# Mutating an antibody Fv against an SRPBCC family protein

The target is an SRPBCC family protein from Pseudomonadota. Its binding site spans several strands, nearby loops and a small part of a helix, mixing acidic side chains with aromatic and aliphatic ones.

Target sequence: MTIVVTDFIKAPIERVWMIVADFSGLKRWHPEVVQCETVGHGVGALRTVHFRDWWATERLERLDGLEHVIKYTVVECSRVANIGVKGCITLTPLSAESTRIDWVAGLDARSEHAADVNMALKAYYPTRIGHLKAALGLLG

Starting Fv: VH: EVQLVQSGRGLVRPGGSLRLSCAASGFTFSLTEMSWVRQGPGMGLEWVSTITQLGYRTYYVDSVKGRFTISRDNSKDTLFLHMTSLRAEDTAVYYCAKHGTGPDSESSFDSWGQGTLVTVSS VL: DIVMTQSPSTLSASVGDRVTITCRASQSIYDGLAWYQQKPGKAPKLLMYKASNLHTGVPSRFSGSGSGTEFTLTISSLQTDDFATYYCQKYYLNKFTFGPGTKVEIK

In silico complex, binder last:
């Protein structure tokens, strides 16, 4: 019921990880983010990400620099249907200059909102990976 | 079916303190953003404060920052406004308000309490 | 800060009249606007949200339009129940601002 988005990034894994793992730095590379507020550091930290007409607060659940895994949960949201979404980004090195990104996310299948929310995430996340590529200086 | 029942009126002197309460029923309180909105005598509506579902974020109009604290007790479905350093210009009817939870309605106040008159006078 | 204005401040009208109230924002708020009705001594009631969506239970003679910086609330045929004060309200980044209000009175 969760969705998976996979893509390939022509950059060393540590360069990609530096951007993805920076929980408080989302505004620096995500053009739709108007404001990002963070409380705390490491697991348990909260970030409130503001877009033009909606916001979400995400809690950091896992940050593993050895395995290149970051996990988060949406704990509050202006769009109530999105509360409880969990996300996991995993990076895998393909070569010294190439990285695979796997983004697994979704709402529990028991939620009445799961189908609509997960479909929207699947449609949106390729665009967000495009923003990550742009931040790494990779031309389309 | 949605009900927001507020505490009774308050009379305080300038510099005094008062705590307002709003008991909620008929909706899932812990999934709902809540706000306070006030109206001075003969005046228009003024948003005062908002608190998010679990209280991780609170927001205030500039004129009350540092003096007012919004809070909620999700185990008792109750919203609060703790007011300190009260001034004459804080005299108003204070309404608690429920944000919408349907699509596109979350930026509006779809249910309101009956209002609590707060008078700040020497 | 986004400043909200309303025009007219007071409007005299008769039952059956078409009434239009205008709300303006000092910068674009896209469609992030709500309308409220308030009668003396009572809490406000939500009429419209997201500029043009009619709130449940509100009579269809109420309609809203606009985007960006200019918005209107229209009452197609004024009824006796509609004599009240009307407020617009914007939302941006978890802050709300009401317009100053438009009072609709019996002519």
């Amino acid at each position: 019921m969760t969705i998976v988005v996979t893509d390939f990034i022509k950059a060393p894994i540590e360069r990609v990880w530096m951007i993805v793992a920076d929980f408080s730095g989302l505004k620096r590379w995500h053009p739709e983010v108007v404001q990002c507020e963070t409380v705390g550091h490491g697991v348990g930290a909260l970030r409130t990400v503001h877009f033009r007409d909606w916001w979400a607060t995400e809690r950091l659940e896992r940050l593993d620099g050895l395995e290149h895994v970051i996990k988060y949960t949406v704990v509050e949201c202006s769009r109530v249907a999105n509360i409880g979404v969990k996300g996991c980004i995993t990076l895998t090195p393909l070569s010294a200059e190439s990285t695979r990104i796997d983004w697994v996310a979704g709402l529990d299948a028991r939620s009445e909102h799961a189908a609509d929310v997960n479909m929207a995430l699947k449609a949106y996340y390729p665009t967000r990976i495009g923003h990550l590529k742009a931040a790494l200086g990779l031309l389309g | 079916e949605v009900q927001l029942v507020q505490s009774g009126r308050g009379l305080v002197r300038p510099g005094g303190s008062l705590r307002l309460s709003c008991a909620a029923s008929g909706f899932t309180f812990s999934l709902t953003e809540m706000s306070w909105v006030r109206q001075g005598p003969g005046m228009g509506l003024e948003w005062v404060s908002t608190i998010t579902q679990l209280g991780y974020r609170t927001y205030y109009v500039d004129s009350v920052k540092g003096r007012f604290t919004i809070s909620r007790d999700n185990s008792k479905d109750t919203l609060f406004l703790h007011m300190t350093s009260l001034r004459a210009e804080d005299t108003a009817v204070y309404y608690c308000a429920k944000h919408g939870t349907g699509p596109d309605s979350e930026s509006s106040f779809d249910s309101w309490g009956q209002g609590t008159l707060v008078t700040v006078s020497s | 800060d986004i400043v909200m204005t309303q025009s007219p401040s007071t409007l005299s009208a008769s039952v059956g009249d078409r009434v239009t109230i205008t709300c303006r924002a000092s910068q674009s708020i896209y469609d992030g606007l709500a309308w409220y009705q308030q009668k003396p001594g009572k809490a406000p009631k939500l009429l419209m949200y997201k500029a043009s969506n009619l709130h449940t239970g509100v009579p269809s003679r109420f309609s809203g339009s606009g985007s960006g910086t200019e918005f209107t609330l229209t009452i197609s045929s004024l009824q006796t129940d509609d004599f009240a004060t009307y407020y617009c309200q914007k939302y941006y980044l978890n802050k709300f601002t009401f317009g100053p209000g438009t009072k609709v009175e019996i002519k």

Numbering runs sequentially along each chain, without an antibody scheme. Binder residues are labelled heavy or light. All structures and binding effects here are computed predictions, not experimental measurements. Each step mutates the parent, the best design so far, and is compared with it.

## 1. Heavy Y56L + heavy R57K + light G32I

This combination is predicted to be tolerated, ranking level with the parent, and is not kept. In CDR-H2, heavy Y56 lies against target L46, V75 and E76. Leucine loses V75 but keeps the others, including the backbone hydrogen bond to E76. Heavy K57 preserves arginine's salt bridge to target E37 without its packing there. In CDR-L1, light I32 reaches target D53, where glycine has no stable contact. Gains and losses may cancel, or each may be small.

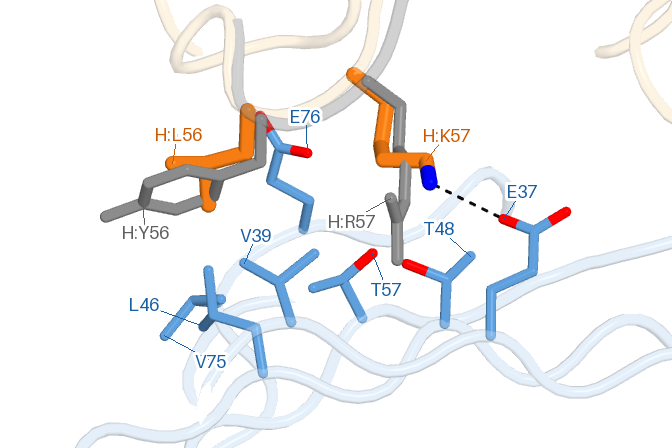
Heavy Y56L + heavy R57K, with old side chains in gray, new ones in orange and target residues, including E37, L46, V75 and E76, in blue. Only one of the repeated predictions is pictured each time, with dashes for its possible hydrogen bonds; the description keeps to bonds found in a majority of the models.

## 2. Heavy Q53R + heavy R57T + light L93W

The variant ranks far lower, and the parent stays. In the parent, heavy Q53 hydrogen-bonds to the backbone of target C77 and touches I83, heavy R57 pairs with target E37, and light L93 rests on target V34 and H50. The variant cannot be placed reliably, so its contacts are unknown. Crowding by the larger side chains and loss of the salt bridge are both plausible causes.

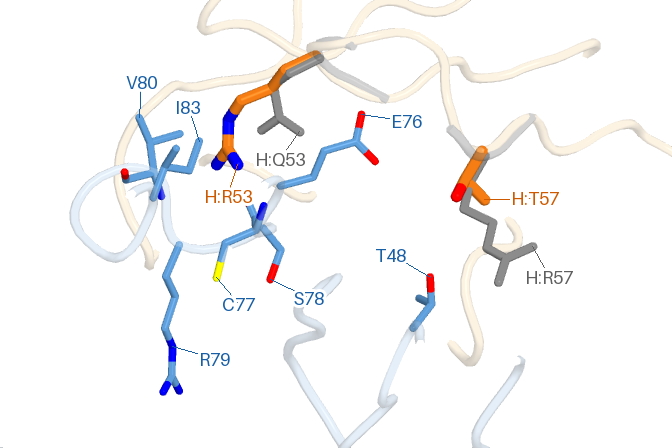
Heavy Q53R + heavy R57T, overlaid on the parent's pose near target T48, E76, C77 and I83.

## 3. Heavy E33Q + light G32I + light N94G

This design is predicted to bind more tightly and becomes the parent. In CDR-H1, heavy Q33 packs against target W55 as glutamate does, but drops a negative charge, which may suit a site containing several acids. Light I32 again adds contact with target D53. In CDR-L3, light G94 gives up asparagine's hydrogen bond to target W55 and only grazes H50.

Elsewhere, heavy L31 replaces heavy T101 against target V80, light L93 gains target Q35, and heavy Q53 loses target I83. No single mutation can be credited.

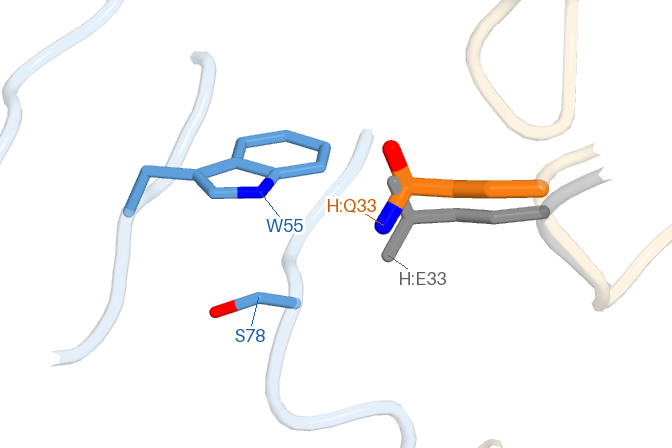
Heavy E33Q beside target W55 and S78.

## 4. Light K50N

The ranking is essentially unchanged, and the parent keeps lysine. Light K50 in CDR-L2 forms a salt bridge with target D53, whereas asparagine makes no lasting contact. Meanwhile, heavy T101 regains target V80. That may compensate, or the bridge may be worth little, as is common when water competes for the charges.

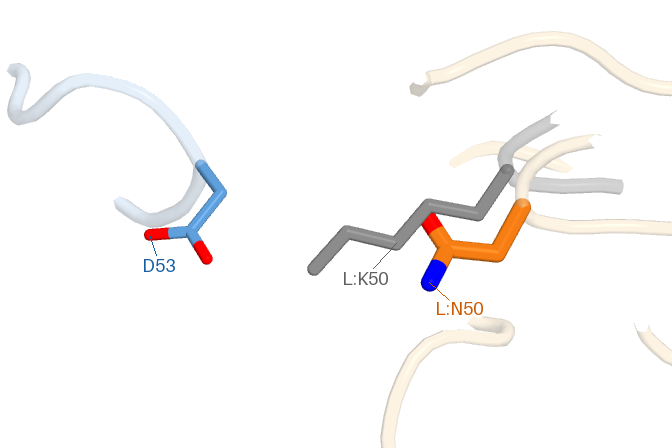
Light K50N with target D53.

## 5. Heavy S107H

The mutation is predicted to be advantageous and is carried forward. Heavy S107 in CDR-H3 has no consistent partner on the target, while the longer histidine hydrogen-bonds to the backbone of target D53. Packing also returns between heavy Q53 and target I83, and between heavy T101 and target V80. The added reach probably anchors CDR-H3 to this target loop and may help seat the rest of the interface.

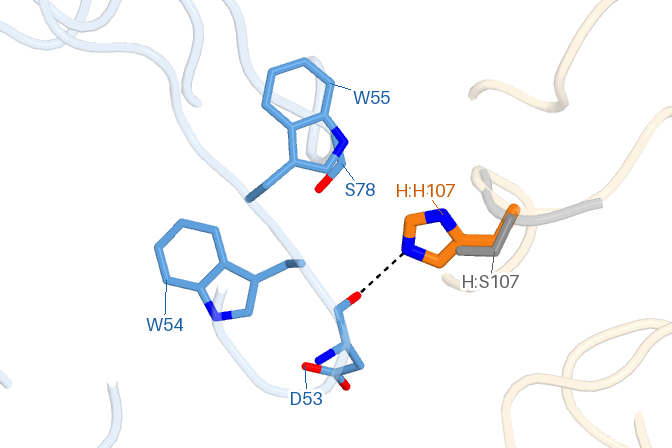
Heavy S107H near target D53, W54, W55 and S78.

## 6. Heavy R57K + heavy E106A + light Y92H

Together these rank higher, giving a new parent. Heavy K57 keeps the salt bridge to target E37 and the contact with T48, losing only arginine's packing on E37. Heavy A106 in CDR-H3 sits against target S78 just as glutamate does. Light H92 loses tyrosine's faint contact with target V34.

No new contact explains the gain. Removing a carboxylate that has no salt-bridge partner could ease burial or reduce repulsion from the target's acids, but that mutation is not tested alone.

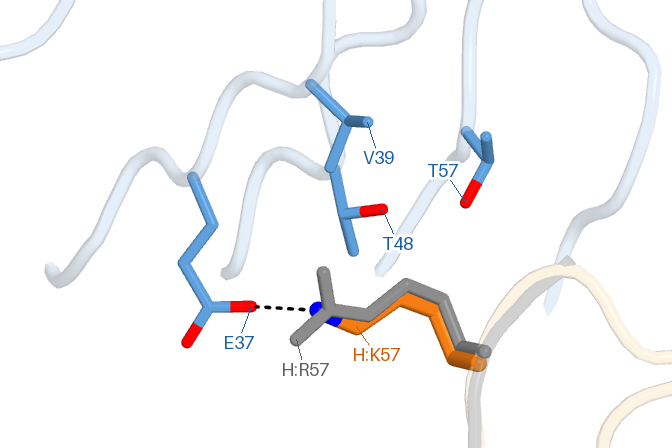
Heavy R57K among target E37, V39, T48 and T57.

## 7. Heavy T101N

Asparagine is predicted to be tolerated, with no clear gain, so threonine stays. Both residues at this CDR-H3 position lean on target V80. The contact apparently does not depend on threonine's branched shape.

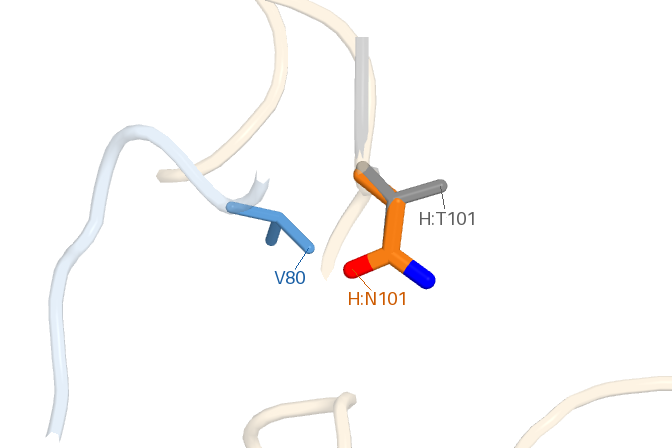
Heavy T101N next to target V80.

## 8. Heavy G55D + heavy Y59I + light Y30M

The set is predicted to be severely damaging and is discarded. In the parent, the heavy G55 backbone hydrogen-bonds to target E76, heavy Y59 hydrogen-bonds to target H50, and light Y30 lies against target R52. No dependable binding pose emerges for the variant, so any explanation is tentative. Heavy D55 would bring an acid near target E76 and restrict the loop's backbone, and the heavy I59 side chain cannot hydrogen-bond.

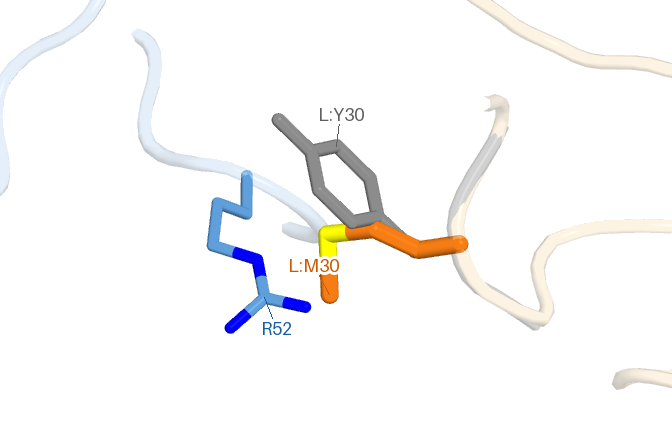
Light Y30M, superimposed on the parent's pose beside target R52.

## 9. Heavy K57S

This variant ranks about level with the parent, which is retained. Serine gives up lysine's salt bridge to target E37 and its packing on T48, and merely brushes target T48, T57 and E76. As in step 4, a salt bridge that looks important appears dispensable.

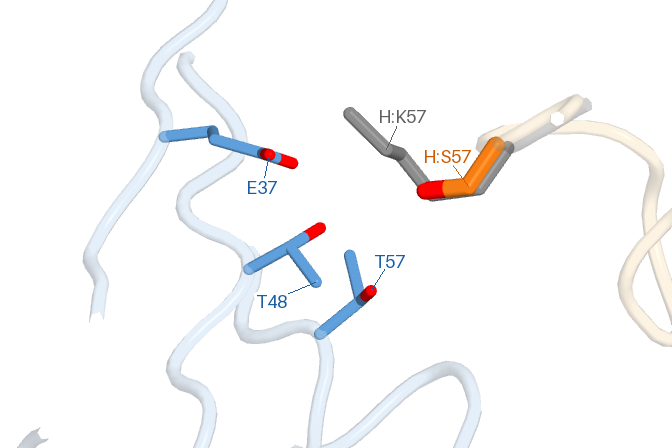
Heavy K57S with target E37, T48 and T57.

## 10. Heavy Y56Q + heavy T101S + light Y30F

The result is predicted to bind much more weakly and is not kept. Heavy Q56 holds the backbone hydrogen bond to target E76 and the packing on L46 and E76, but loses tyrosine's contact with V75. Heavy S101 scarcely reaches target V80, where threonine packs. Light F30 meets target R52 as tyrosine does.

Thinner nonpolar packing at both target valines may contribute. However, the V75 contact also disappears in step 1 at no net cost, so its loss alone is an uncertain explanation.

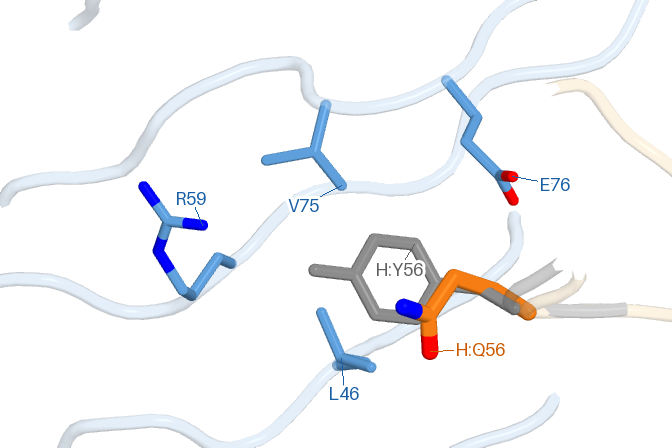
Heavy Y56Q near target L46, R59, V75 and E76.

## 11. Light Y91L

Leucine ranks lower, so the parent keeps tyrosine. Light Y91 in CDR-L3 only skims target H50 and W55, and leucine has no persistent contact. Such faint contacts hardly explain the drop. The aromatic ring may also support the neighboring binder loops.

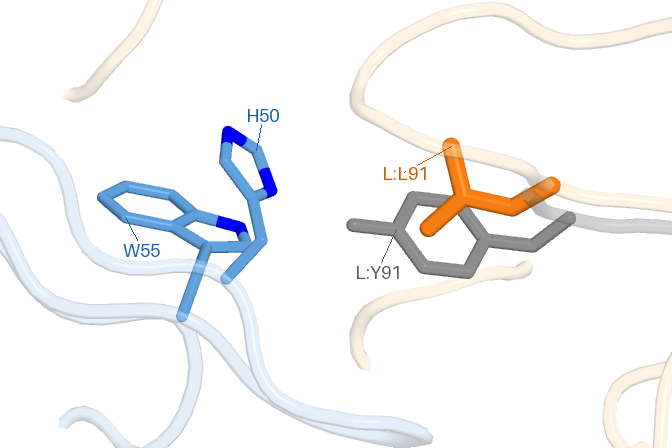
Light Y91L beside target H50 and W55.

## 12. Heavy L54Y + heavy K57H + light Y91I

These mutations are predicted to be strongly damaging, and none is kept. Heavy Y54 retains leucine's packing and backbone hydrogen bond with target E76. Heavy H57 still rests on target T48 and trades the E37 salt bridge for a hydrogen bond to T48. Light I91 loses the glancing contacts with target H50 and W55.

Step 11 makes the loss of light Y91 a likely contributor, while step 9 argues against the salt bridge alone. The contacts do not account for the size of the fall.

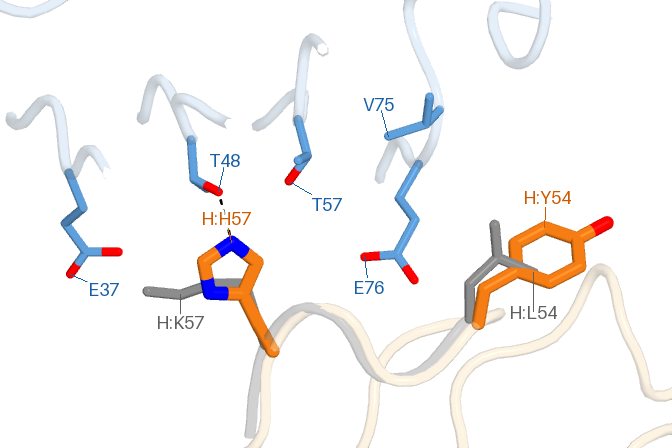
Heavy K57H + heavy L54Y among target E37, T48, V75 and E76.

## 13. Heavy T52V + heavy Y56N + heavy K57R

This CDR-H2 variant ranks far lower, leaving the parent in place. Heavy V52 packs against target W55 and E76 but lacks the hydroxyl with which threonine can hydrogen-bond to E76. Heavy N56 hydrogen-bonds to target E76 yet loses tyrosine's packing across L46, V75 and E76. Heavy R57 touches target T48 without bridging to E37.

The backbone hydrogen bonds from heavy Q53 and G55 to target E76 also vanish, although neither residue is mutated. This suggests that the loop grips the glutamate as a cooperative unit.

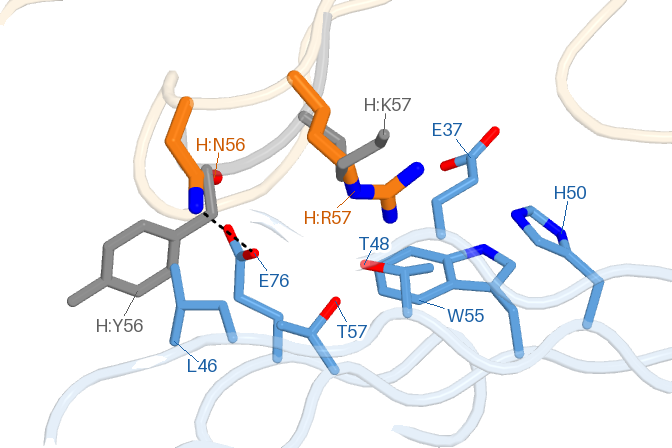
Heavy K57R + heavy Y56N near target E37, L46, T48 and E76.

## 14. Heavy Q33N

The mutant is predicted to bind more weakly, and glutamine stays. Heavy Q33 packs against target W55, while asparagine, one methylene shorter, only just reaches it. Both carry a neutral amide, so length is the likely difference.

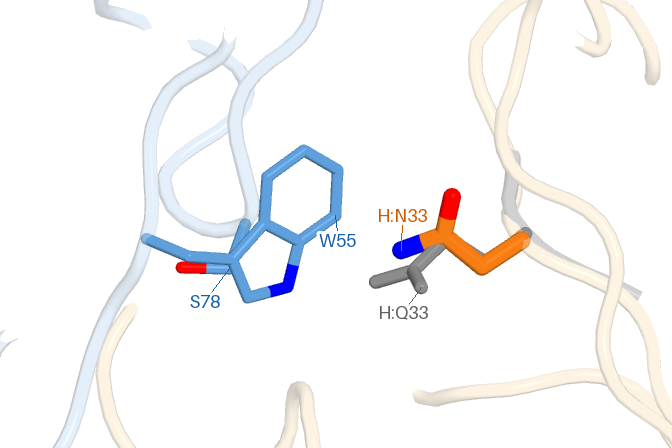
Heavy Q33N with target W55 and S78.

## 15. Heavy L31W + heavy H107N + light Y30W

The combination ranks lower and is dropped. Heavy W31 packs against target V80, where leucine by now only grazes V80 and I83. Heavy N107 keeps the hydrogen bond to the target D53 backbone, and light W30 keeps the contact with target R52. However, heavy D104 now lies close to target D53. Repulsion between these acids may outweigh the added packing, though it is unclear which mutation brings them together.

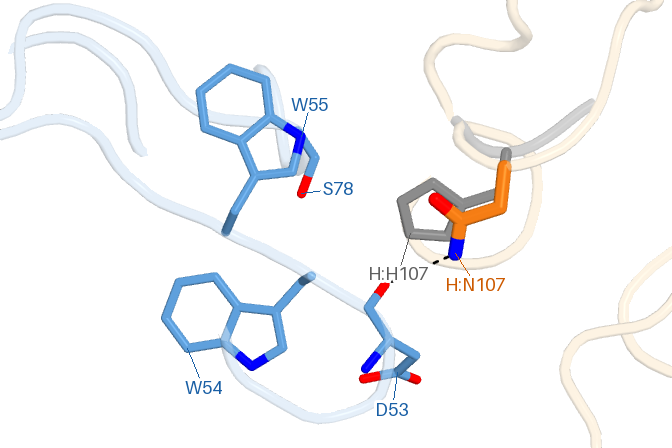
Heavy H107N beside target D53, W54, W55 and S78.

## 16. Heavy Q33L + light Y91E + light L93V

This set is predicted to be damaging, so the parent stands. Heavy L33 still contacts target W55. Light E91 loses tyrosine's slight touch on target H50 and W55, and light V93 keeps target Q35 and H50 but falls short of V34. Heavy H107 gains packing on target D53. Losing the light Y91 ring fits the decline in step 11, though the added charge or the other mutations may also matter.

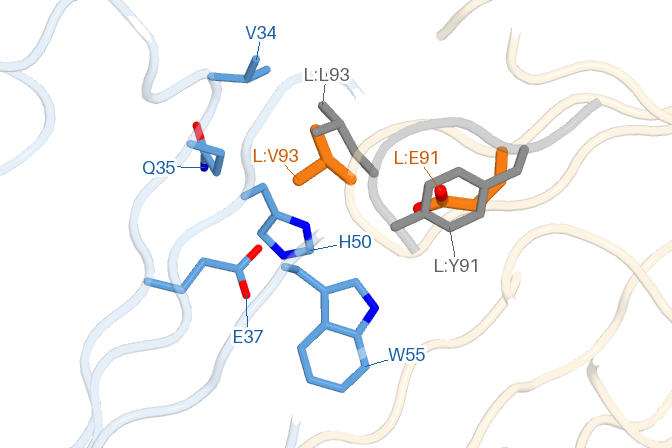
Light L93V + light Y91E near target V34, Q35, H50 and W55.

## The resulting design

The best design is the parent made in step 6. It carries heavy E33Q + R57K + E106A + S107H and light G32I + Y92H + N94G. It ranks far higher than the start, and its interface is predicted with confidence.

Final Fv: VH: EVQLVQSGRGLVRPGGSLRLSCAASGFTFSLTQMSWVRQGPGMGLEWVSTITQLGYKTYYVDSVKGRFTISRDNSKDTLFLHMTSLRAEDTAVYYCAKHGTGPDSAHSFDSWGQGTLVTVSS VL: DIVMTQSPSTLSASVGDRVTITCRASQSIYDILAWYQQKPGKAPKLLMYKASNLHTGVPSRFSGSGSGTEFTLTISSLQTDDFATYYCQKYHLGKFTFGPGTKVEIK

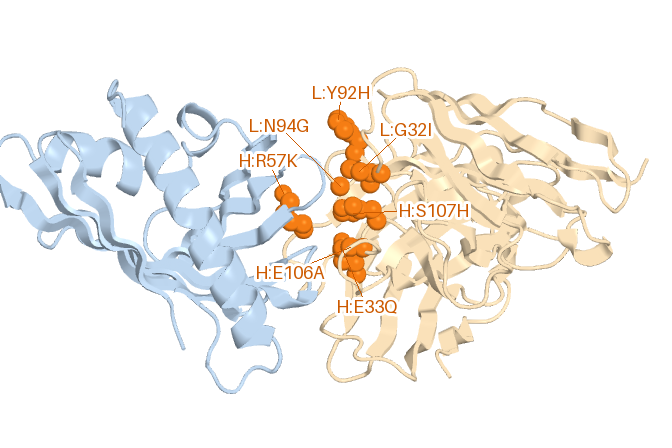
The whole final complex, with the target in pale blue, the binder in pale orange and side chains that differ from the start as orange spheres.

## What this target wants from a binder

The predictions favor a CDR-H2 that surrounds target E76 with hydrogen bonds from the heavy T52 hydroxyl and the backbone of heavy residues 53 to 56, while heavy Y56 covers target L46 and V75. Every steep drop involves a mutation in this stretch, though always alongside others.

Around the target loop holding D53 and the adjoining W55, they favor a side chain with glutamine's reach at heavy 33, histidine at heavy 107 to bond with the target backbone, and tyrosine at light 91. Light Y30, I32 and L93 and heavy A106 add packing whose separate value is untested. The salt bridges from heavy 57 and light 50 each appear optional, and heavy 101 accepts threonine or asparagine.

The predictions disfavor disrupting the network around target E76, shortening heavy Q33 and removing the light Y91 ring. More tentatively, they disfavor acidic binder residues near target D53 and E76.